The target was an aspartyl protease from an Armatimonadota bacterium.

Target sequence: MGHVYVRAKFIGKRGERVFDRVMVDTGATYSVLPPEVAEEIGVVTVTEGEEMEVADGRVISVRVVGAEVEIEGRRGSTLFAVIGGSQPLIGVLTLERLGFRVDPVEGRLEPTRPTGRLLAYGGWW

Starting nanobody, numbered sequentially along the chain: QVQLQESGGGLVQAGGSLRLSCAASGRTDSIYEMGWFRQAPGKEREFVATVNFLTGITVYADFVKGRFTLSRDNAKNMVYLQMNSLKPEDTAVYYCGALAFTNPLTEGGVFKYWGQGTQVTVSS

This is the structural model for those sequences.
């Protein structure tokens, strides 16, 4: 699996944070935010506890939240797991929401659909 | 579950004004975007205006061009569409819509809700 990093802006009700080097992980369903970033920007809580099985077989309960993300000029609302001790991470739901796929040879994101205001509005169509 | 109720439609002469209201009730905490769409007879439903609740950004269709203003009342989970300088071609059923976050594993991640619509008729 290639290592792809992007600049990402995370936007909530109270503010926004920009990170210059956020890992893209196509093996992750949710994007990830650390709790301090989620609190700072003002996220929307979707569920207080979603059970996730981690690599050692334990099941943990994580908070799932919604926020806006912008990557390479595409903006959309998406879901994040809030995980203590983490760094921001972009998962597959965000890539699908924004219309990206990973090019592992070139190490970058490629658009999967045209950039357009109405086409970029996930959920309406 | 979210319910949307539109009000404020009616018959108005060209050049007149109407204010549409949409009240959201139910599980409104997960709503992240609301807006207005319209559908004239024989045509597909078309975008009019939306507001994103996270960023506060409002987007208008090109044909609106300053005639309509979308606003919201956070305390009441309400959005409004002030429609001025109405034209006969604005005649349509106007629908309130909402997008809400849902659990992606059990509910698809995003759910779209529509109201029943309110008729706006603009006579010449």
């Amino acid at each position: 699996m290639g290592h792809v990093y992007v600049r990402a802006k995370f936007i909530g009700k109270r503010g926004e944070r920009v990170f210059d080097r956020v890992m893209v992980d196509t093996g992750a369903t949710y994007s990830v935010l650390p709790p301090e970033v989620a609190e700072e920007i003002g996220v929307v809580t979707v569920t207080e506890g979603e059970e996730m099985e981690v690599a050692d077989g334990r099941v943990i309960s994580v908070r799932v939240v919604g926020a806006e993300v912008e990557i390479e000029g595409r903006r959309g609302s998406t879901l994040f797991a809030v995980i203590g001790g983490s760094q921001p991470l972009i998962g597959v739901l965000t890539l699908e929401r924004l219309g990206f796929r990973v090019d592992p040879v070139e190490g970058r994101l490629e658009p999967t659909r045209p950039t357009g205001r109405l086409l970029a509005y996930g959920g309406w169509w | 579950q979210v319910q949307l109720q539109e009000s404020g439609g009616g018959l108005v002469q060209a050049g007149g004004s109407l204010r549409l209201s949409c009240a959201a009730s139910g599980r409104t905490d997960s709503i992240y975007e609301m807006g207005w769409f319209r559908q004239a007879p024989g045509k597909e439903r078309e975008f009019v205006a939306t507001v994103n609740f996270l960023t506060g950004i409002t987007v208008y269709a090109d044909f609106v061009k300053g005639r309509f203003t979308l606003s919201r009342d956070n305390a009441k989970n309400m959005v409004y569409l002030q429609m001025n300088s109405l034209k006969p071609e604005d005649t349509a059923v106007y629908y309130c819509g909402a997008l809400a976050f849902t659990n992606p594993l059990t509910e698809g991640g995003v759910f779209k809700y529509w109201g029943q619509g309110t008729q706006v008729t603009v006579s010449s």

All structures and binding changes here came from computational modelling of the interface, and none was measured.

## Phe101 to Gly

Phe101 to Gly in the binder's CDR3 was expected to lower affinity. The ring had rested against target Val44, Val46, Gly66, Ser77, Thr78 and Leu79, and without it the candidate could not be placed reliably. Glycine probably uncovered this partly hydrophobic patch and loosened the loop. The starting nanobody remained the working design.

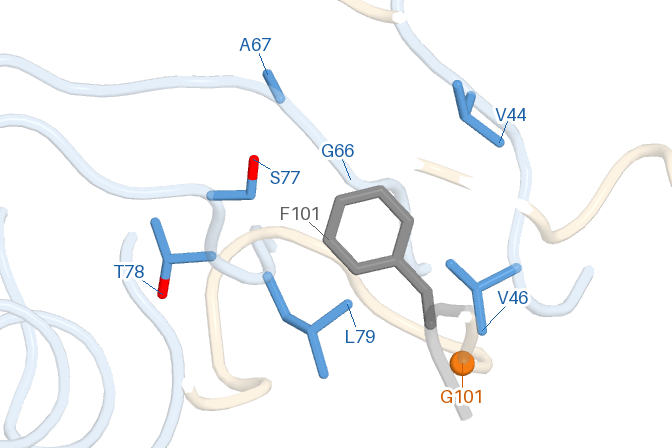
Phe101 to Gly on the earlier pose, with the old side chain gray, the new residue orange and target residues, including Val46 and Leu79, blue. Only one of the repeated predictions is pictured each time, with dashes for its possible hydrogen bonds; the description keeps to bonds found in a majority of the models.

## Leu54 to Ile

For Leu54 to Ile in CDR2, the predicted verdict was an improved binder. Leucine had touched target Lys13, Ala67 and Glu68, whereas isoleucine met Gly12 and Ala67. Binder Leu105 also reached target Glu50. Branching closer to the backbone may have fitted this surface better at the same size. Ile54 was carried forward.

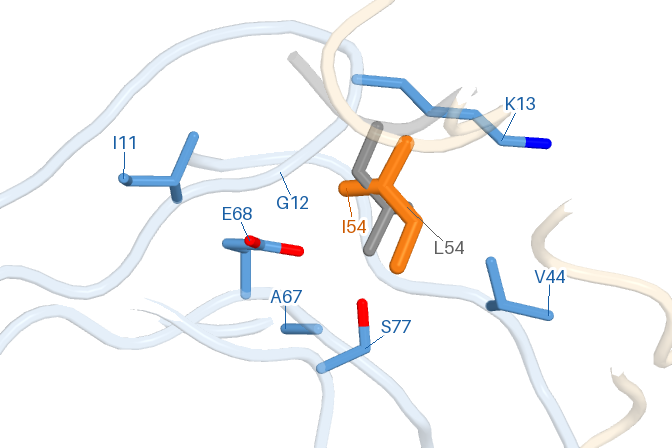
Leu54 to Ile beside target Gly12, Lys13, Ala67 and Glu68.

## Glu33 to Phe

With Glu33 to Phe in CDR1, modelled binding was far worse than for the working design. Glutamate had lain against target Trp124 and hydrogen-bonded to it, while the candidate had no dependable pose. A bulky ring unable to make that bond probably suited the site poorly. Glu33 stayed.

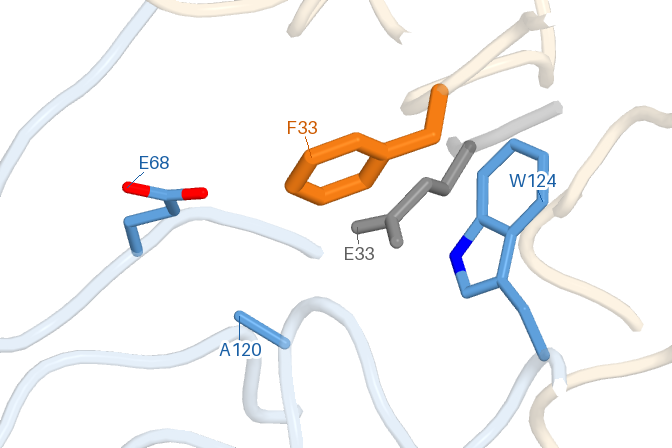
Glu33 to Phe near target Glu68, Ala120 and Trp124.

## Tyr32 to Asp

Tyr32 to Asp in CDR1 was expected to lower affinity sharply. Tyrosine had leaned on target Ser77, and aspartate left the binder's placement uncertain. A short, charged group that is costly to bury was probably a poor replacement for a ring. The substitution was dropped.

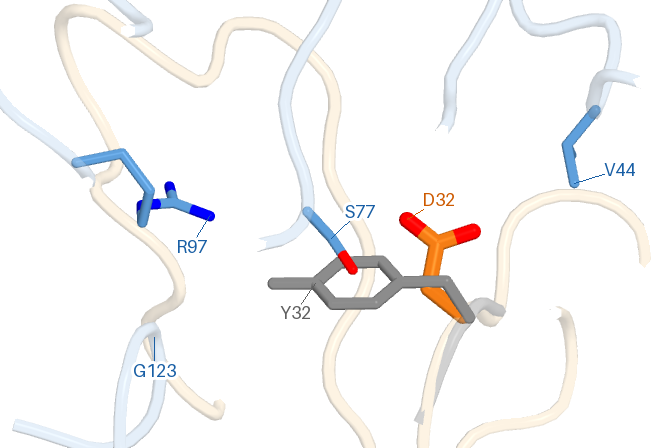
Tyr32 to Asp, overlaid on the earlier pose near target Val44, Ser77 and Arg97.

## Tyr32 to Asn and Thr102 to Leu

Pairing Tyr32 to Asn with Thr102 to Leu in CDR3 gave a severely impaired binder in the prediction. Tyrosine had contacted target Ser77, and threonine had only grazed target Val46 and Leu79. No trustworthy complex emerged. Losing the ring may again have mattered, but the two effects could not be separated. Neither substitution was kept.

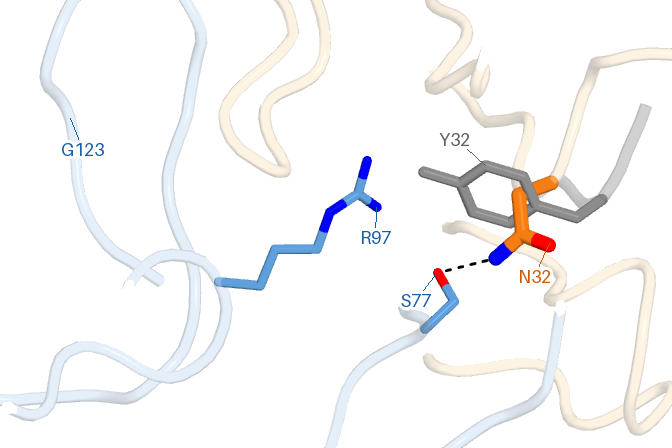
Tyr32 to Asn near target Ser77, Arg97 and Gly123.

## Ile54 to Glu

With Ile54 to Glu in place, the target was predicted to be engaged far less well than by the working design. Isoleucine had covered target Gly12 and Ala67, which offer a carboxylate no compensating charge. That mismatch may explain the result, though the candidate's pose was too uncertain to tell. Ile54 stayed.

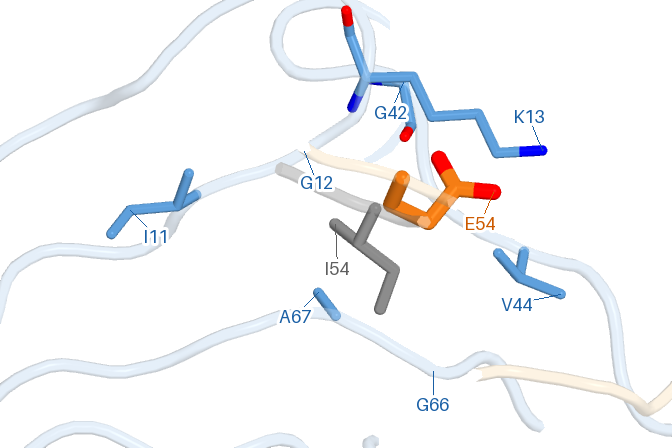
Ile54 to Glu on the earlier pose, beside target Gly12, Lys13 and Ala67.

## Leu99 to Gly

Leu99 to Gly in CDR3 was expected to weaken binding greatly. Leucine had sat against target Gly123 and Trp124, and the candidate found no convincing placement. Lost nonpolar surface and a more flexible backbone were both plausible causes. Leu99 was retained.

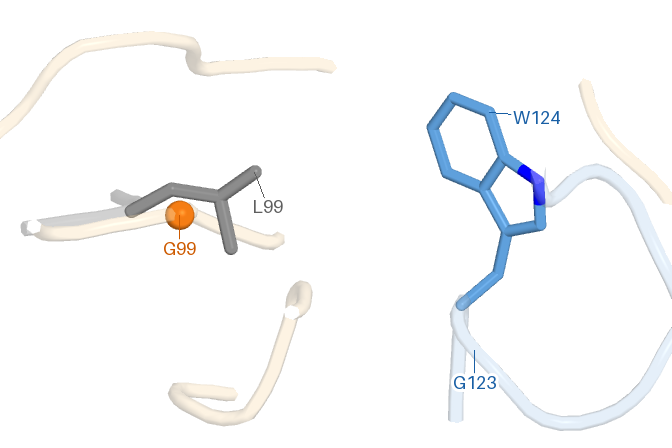
Leu99 to Gly beside target Gly123 and Trp124.

## Thr50 to Asp

The computed verdict on Thr50 to Asp in CDR2 was a roughly equivalent binder. A packing contact with target Trp124 became a hydrogen bond. Binder Lys112 also bonded to the backbone of target Gly123, and binder Ile54 met target Glu68, while binder Leu105 left target Glu50. The new bonds may only have repaid the cost of stripping water from polar groups. The working design kept Thr50.

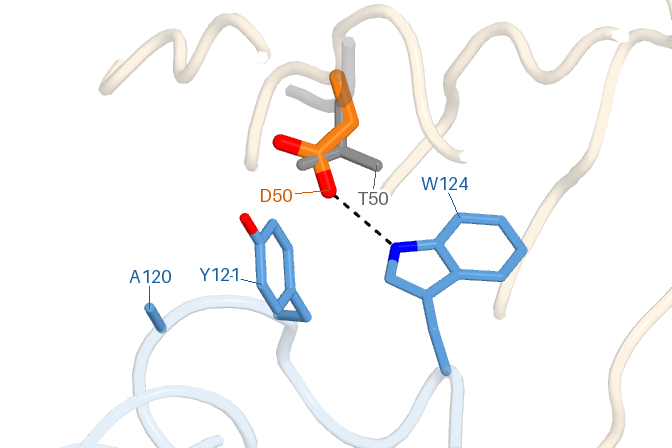
Thr50 to Asp near target Ala120, Tyr121 and Trp124.

## Glu33 to Ala

With Glu33 to Ala, predicted binding fell below that of the working design. Alanine lost the hydrogen bond to target Trp124 and scarcely reached that residue. Binder Thr50 lost touch with it too, although binder Ile54 gained target Glu68. Together with the phenylalanine result, this suggested that the site needed glutamate's polar tip. Glu33 stayed.

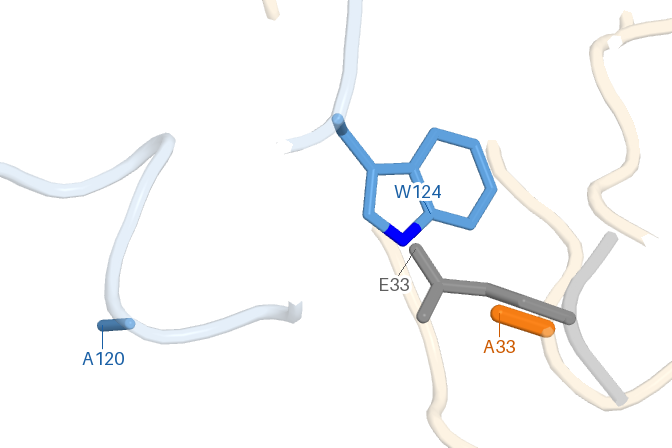
Glu33 to Ala beside target Ala120 and Trp124.

## Ile54 to Tyr

Ile54 to Tyr was expected to reduce affinity steeply. The compact fit against target Gly12 and Ala67 gave way to an unreliable pose. Since glutamate had also fared badly, the site seemed to prefer a medium-sized aliphatic side chain, with tyrosine perhaps too large. The candidate was set aside.

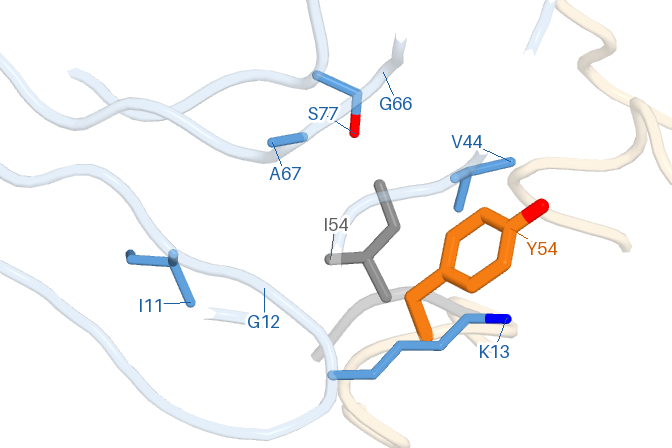
Ile54 to Tyr, laid onto the earlier pose near target Gly12, Val44 and Ala67.

## Tyr32 to Phe and Ile57 to Tyr

Tyr32 to Phe, together with Ile57 to Tyr in CDR2, was predicted to make an improved binder. Phe32 kept target Ser77 and added Val44, Val46 and Gly66. Binder Tyr57 lay against target Arg75, which isoleucine had only brushed. Removing a hydroxyl may have suited the valines, and aromatic rings often pair well with arginine, but neither substitution could be credited alone.

The binder also shifted. Its Glu33 traded the hydrogen bond to target Trp124 for bonds to the side chain and backbone of target Ser77, approaching the like-charged target Glu68. Binder Thr50 and Leu99 lost target Trp124 and Gly123, respectively. Both substitutions entered the working design.

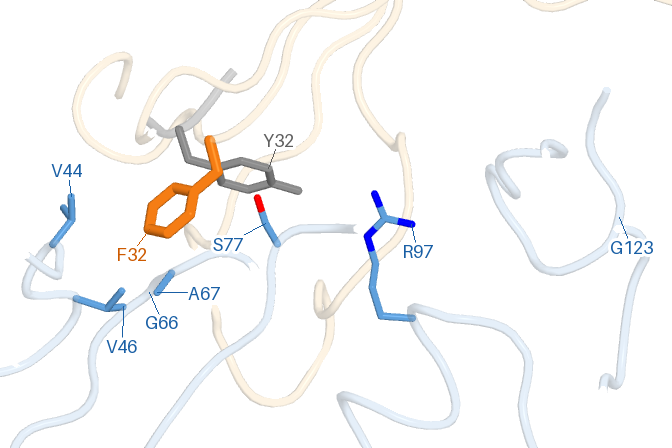
Tyr32 to Phe among target Val44, Val46, Gly66 and Ser77.

## Leu99 to Gln

With Leu99 to Gln, the target was expected to be bound less well than by the working design. Leucine by then rested on target Arg97, which glutamine hardly touched. The pose moved, and binder Phe32 lost target Val46 and Gly66. Binder Glu33 drew away from target Glu68 and gained a salt bridge to target Arg117, but the lost packing apparently mattered more. Leu99 stayed.

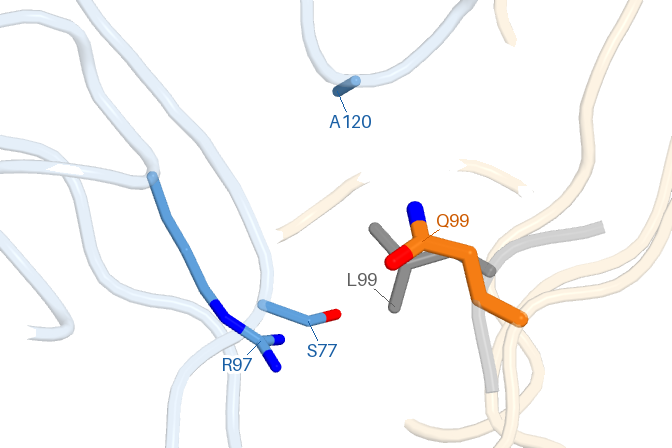
Leu99 to Gln near target Ser77, Arg97 and Ala120.

## Phe53 to Leu

Phe53 to Leu in CDR2 was expected to leave affinity about the same. Neither side chain touched the target consistently, which probably explained the tolerance. Binder Phe47, Tyr57 and Trp114 picked up target Leu119, Glu68 and Tyr121, respectively, while binder Ile54 lost target Ala67. The substitution was not adopted.

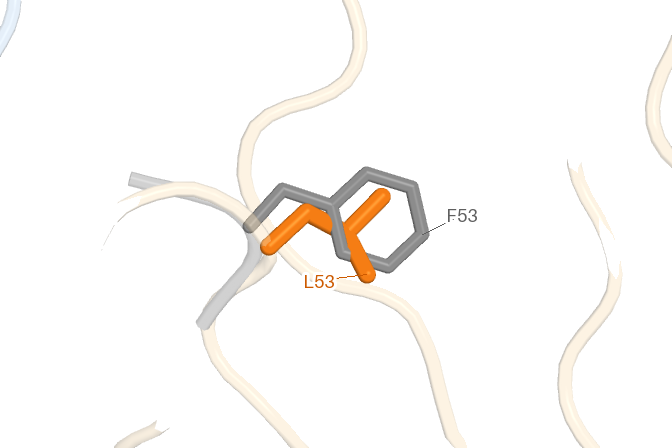
Phe53 to Leu, with no target residue near enough to draw.

## Glu33 to Lys and Gly109 to Glu

For Glu33 to Lys with Gly109 to Glu in CDR3, the modelled verdict was a greatly impaired binder. Glu33 had hydrogen-bonded to target Ser77 and formed a salt bridge with target Arg97, which the Gly109 backbone also bonded to. The candidate could not be positioned with confidence. Lysine may have repelled the arginine, or the new glutamate may have crowded the loop. Both were dropped.

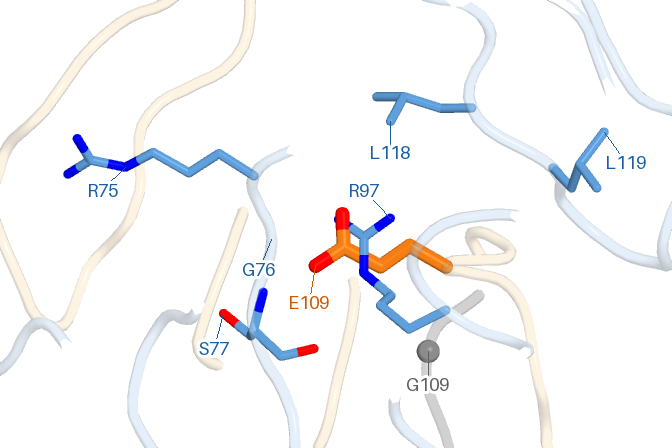
Gly109 to Glu on the earlier pose, near target Arg75, Arg97 and Leu118.

## Thr55 to Pro

With Thr55 to Pro in CDR2, computed binding was much poorer than for the working design. Threonine had touched target Ile11, Gly12 and Glu68, hydrogen-bonding to the last. Proline kept only Ile11, and the pose shifted, bringing binder Phe37 and Phe111 onto target Tyr121. Proline cannot donate a hydrogen bond and may also have distorted the loop. Thr55 stayed.

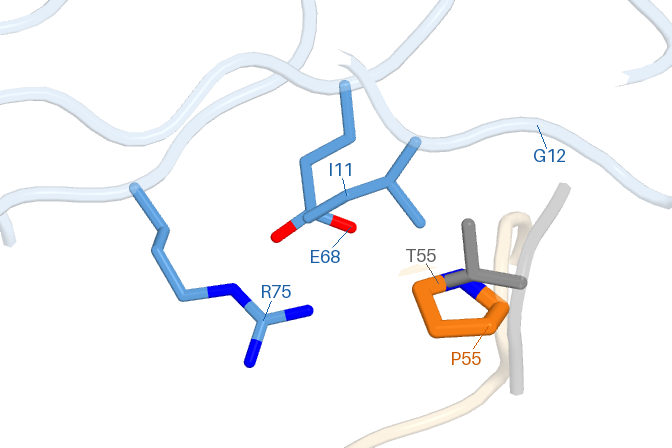
Thr55 to Pro beside target Ile11, Gly12 and Glu68.

## Asn103 to Leu

Asn103 to Leu in CDR3 was expected to raise affinity. Neither residue held a lasting contact with the target at this stage, so direct contacts did not explain the gain. It may have come from a shift in pose. Binder Glu33 gained a salt bridge to target Arg117, and binder Tyr57 and Leu105 reached target Glu68 and Val46, respectively, while binder Pro104 left target Tyr30. Leu103 was kept.

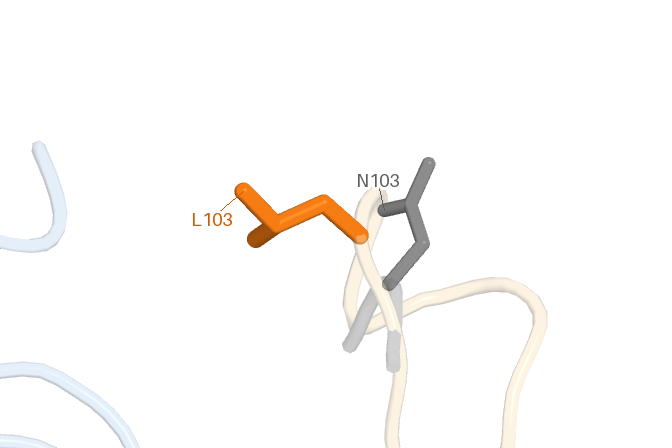
Asn103 to Leu, with no target residue close enough to show.

## What the predictions favored

The best design combined Tyr32 to Phe, Leu54 to Ile, Ile57 to Tyr and Asn103 to Leu. It was predicted to bind far better than the starting nanobody, with a confidently modelled interface.

Final sequence: QVQLQESGGGLVQAGGSLRLSCAASGRTDSIFEMGWFRQAPGKEREFVATVNFITGYTVYADFVKGRFTLSRDNAKNMVYLQMNSLKPEDTAVYYCGALAFTLPLTEGGVFKYWGQGTQVTVSS

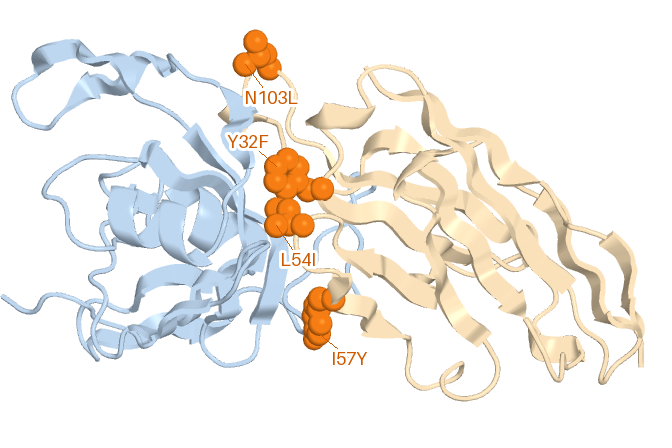
The final complex, with the target pale blue, the binder pale orange and the substituted side chains as orange spheres.

The predictions favored nonpolar cover for target Val44, Val46 and Leu79, supplied by the binder's Phe32 and Phe101 rings and its Leu105. In CDR2 they favored a branched aliphatic residue at 54 and a hydrogen-bond donor at 55, which joined binder Asn52 in bonding to target Glu68. An aromatic residue at 57 lay against target Arg75, though it was tried only alongside Phe32.

Glutamate was preferred at binder position 33, where it linked target Ser77, Arg97 and Arg117. Leucine was preferred at 99 and 103, perhaps for its influence on the pose. The backbones of binder Gly109 and Phe111 added hydrogen bonds to target Arg97 and Ala120, respectively.

In the binder, the predictions disfavored losing the ring at 32 or 101, replacing Glu33, glutamate or tyrosine at 54, proline at 55, and glycine or glutamine at 99. An extra hydrogen bond or salt bridge did not by itself ensure better predicted binding.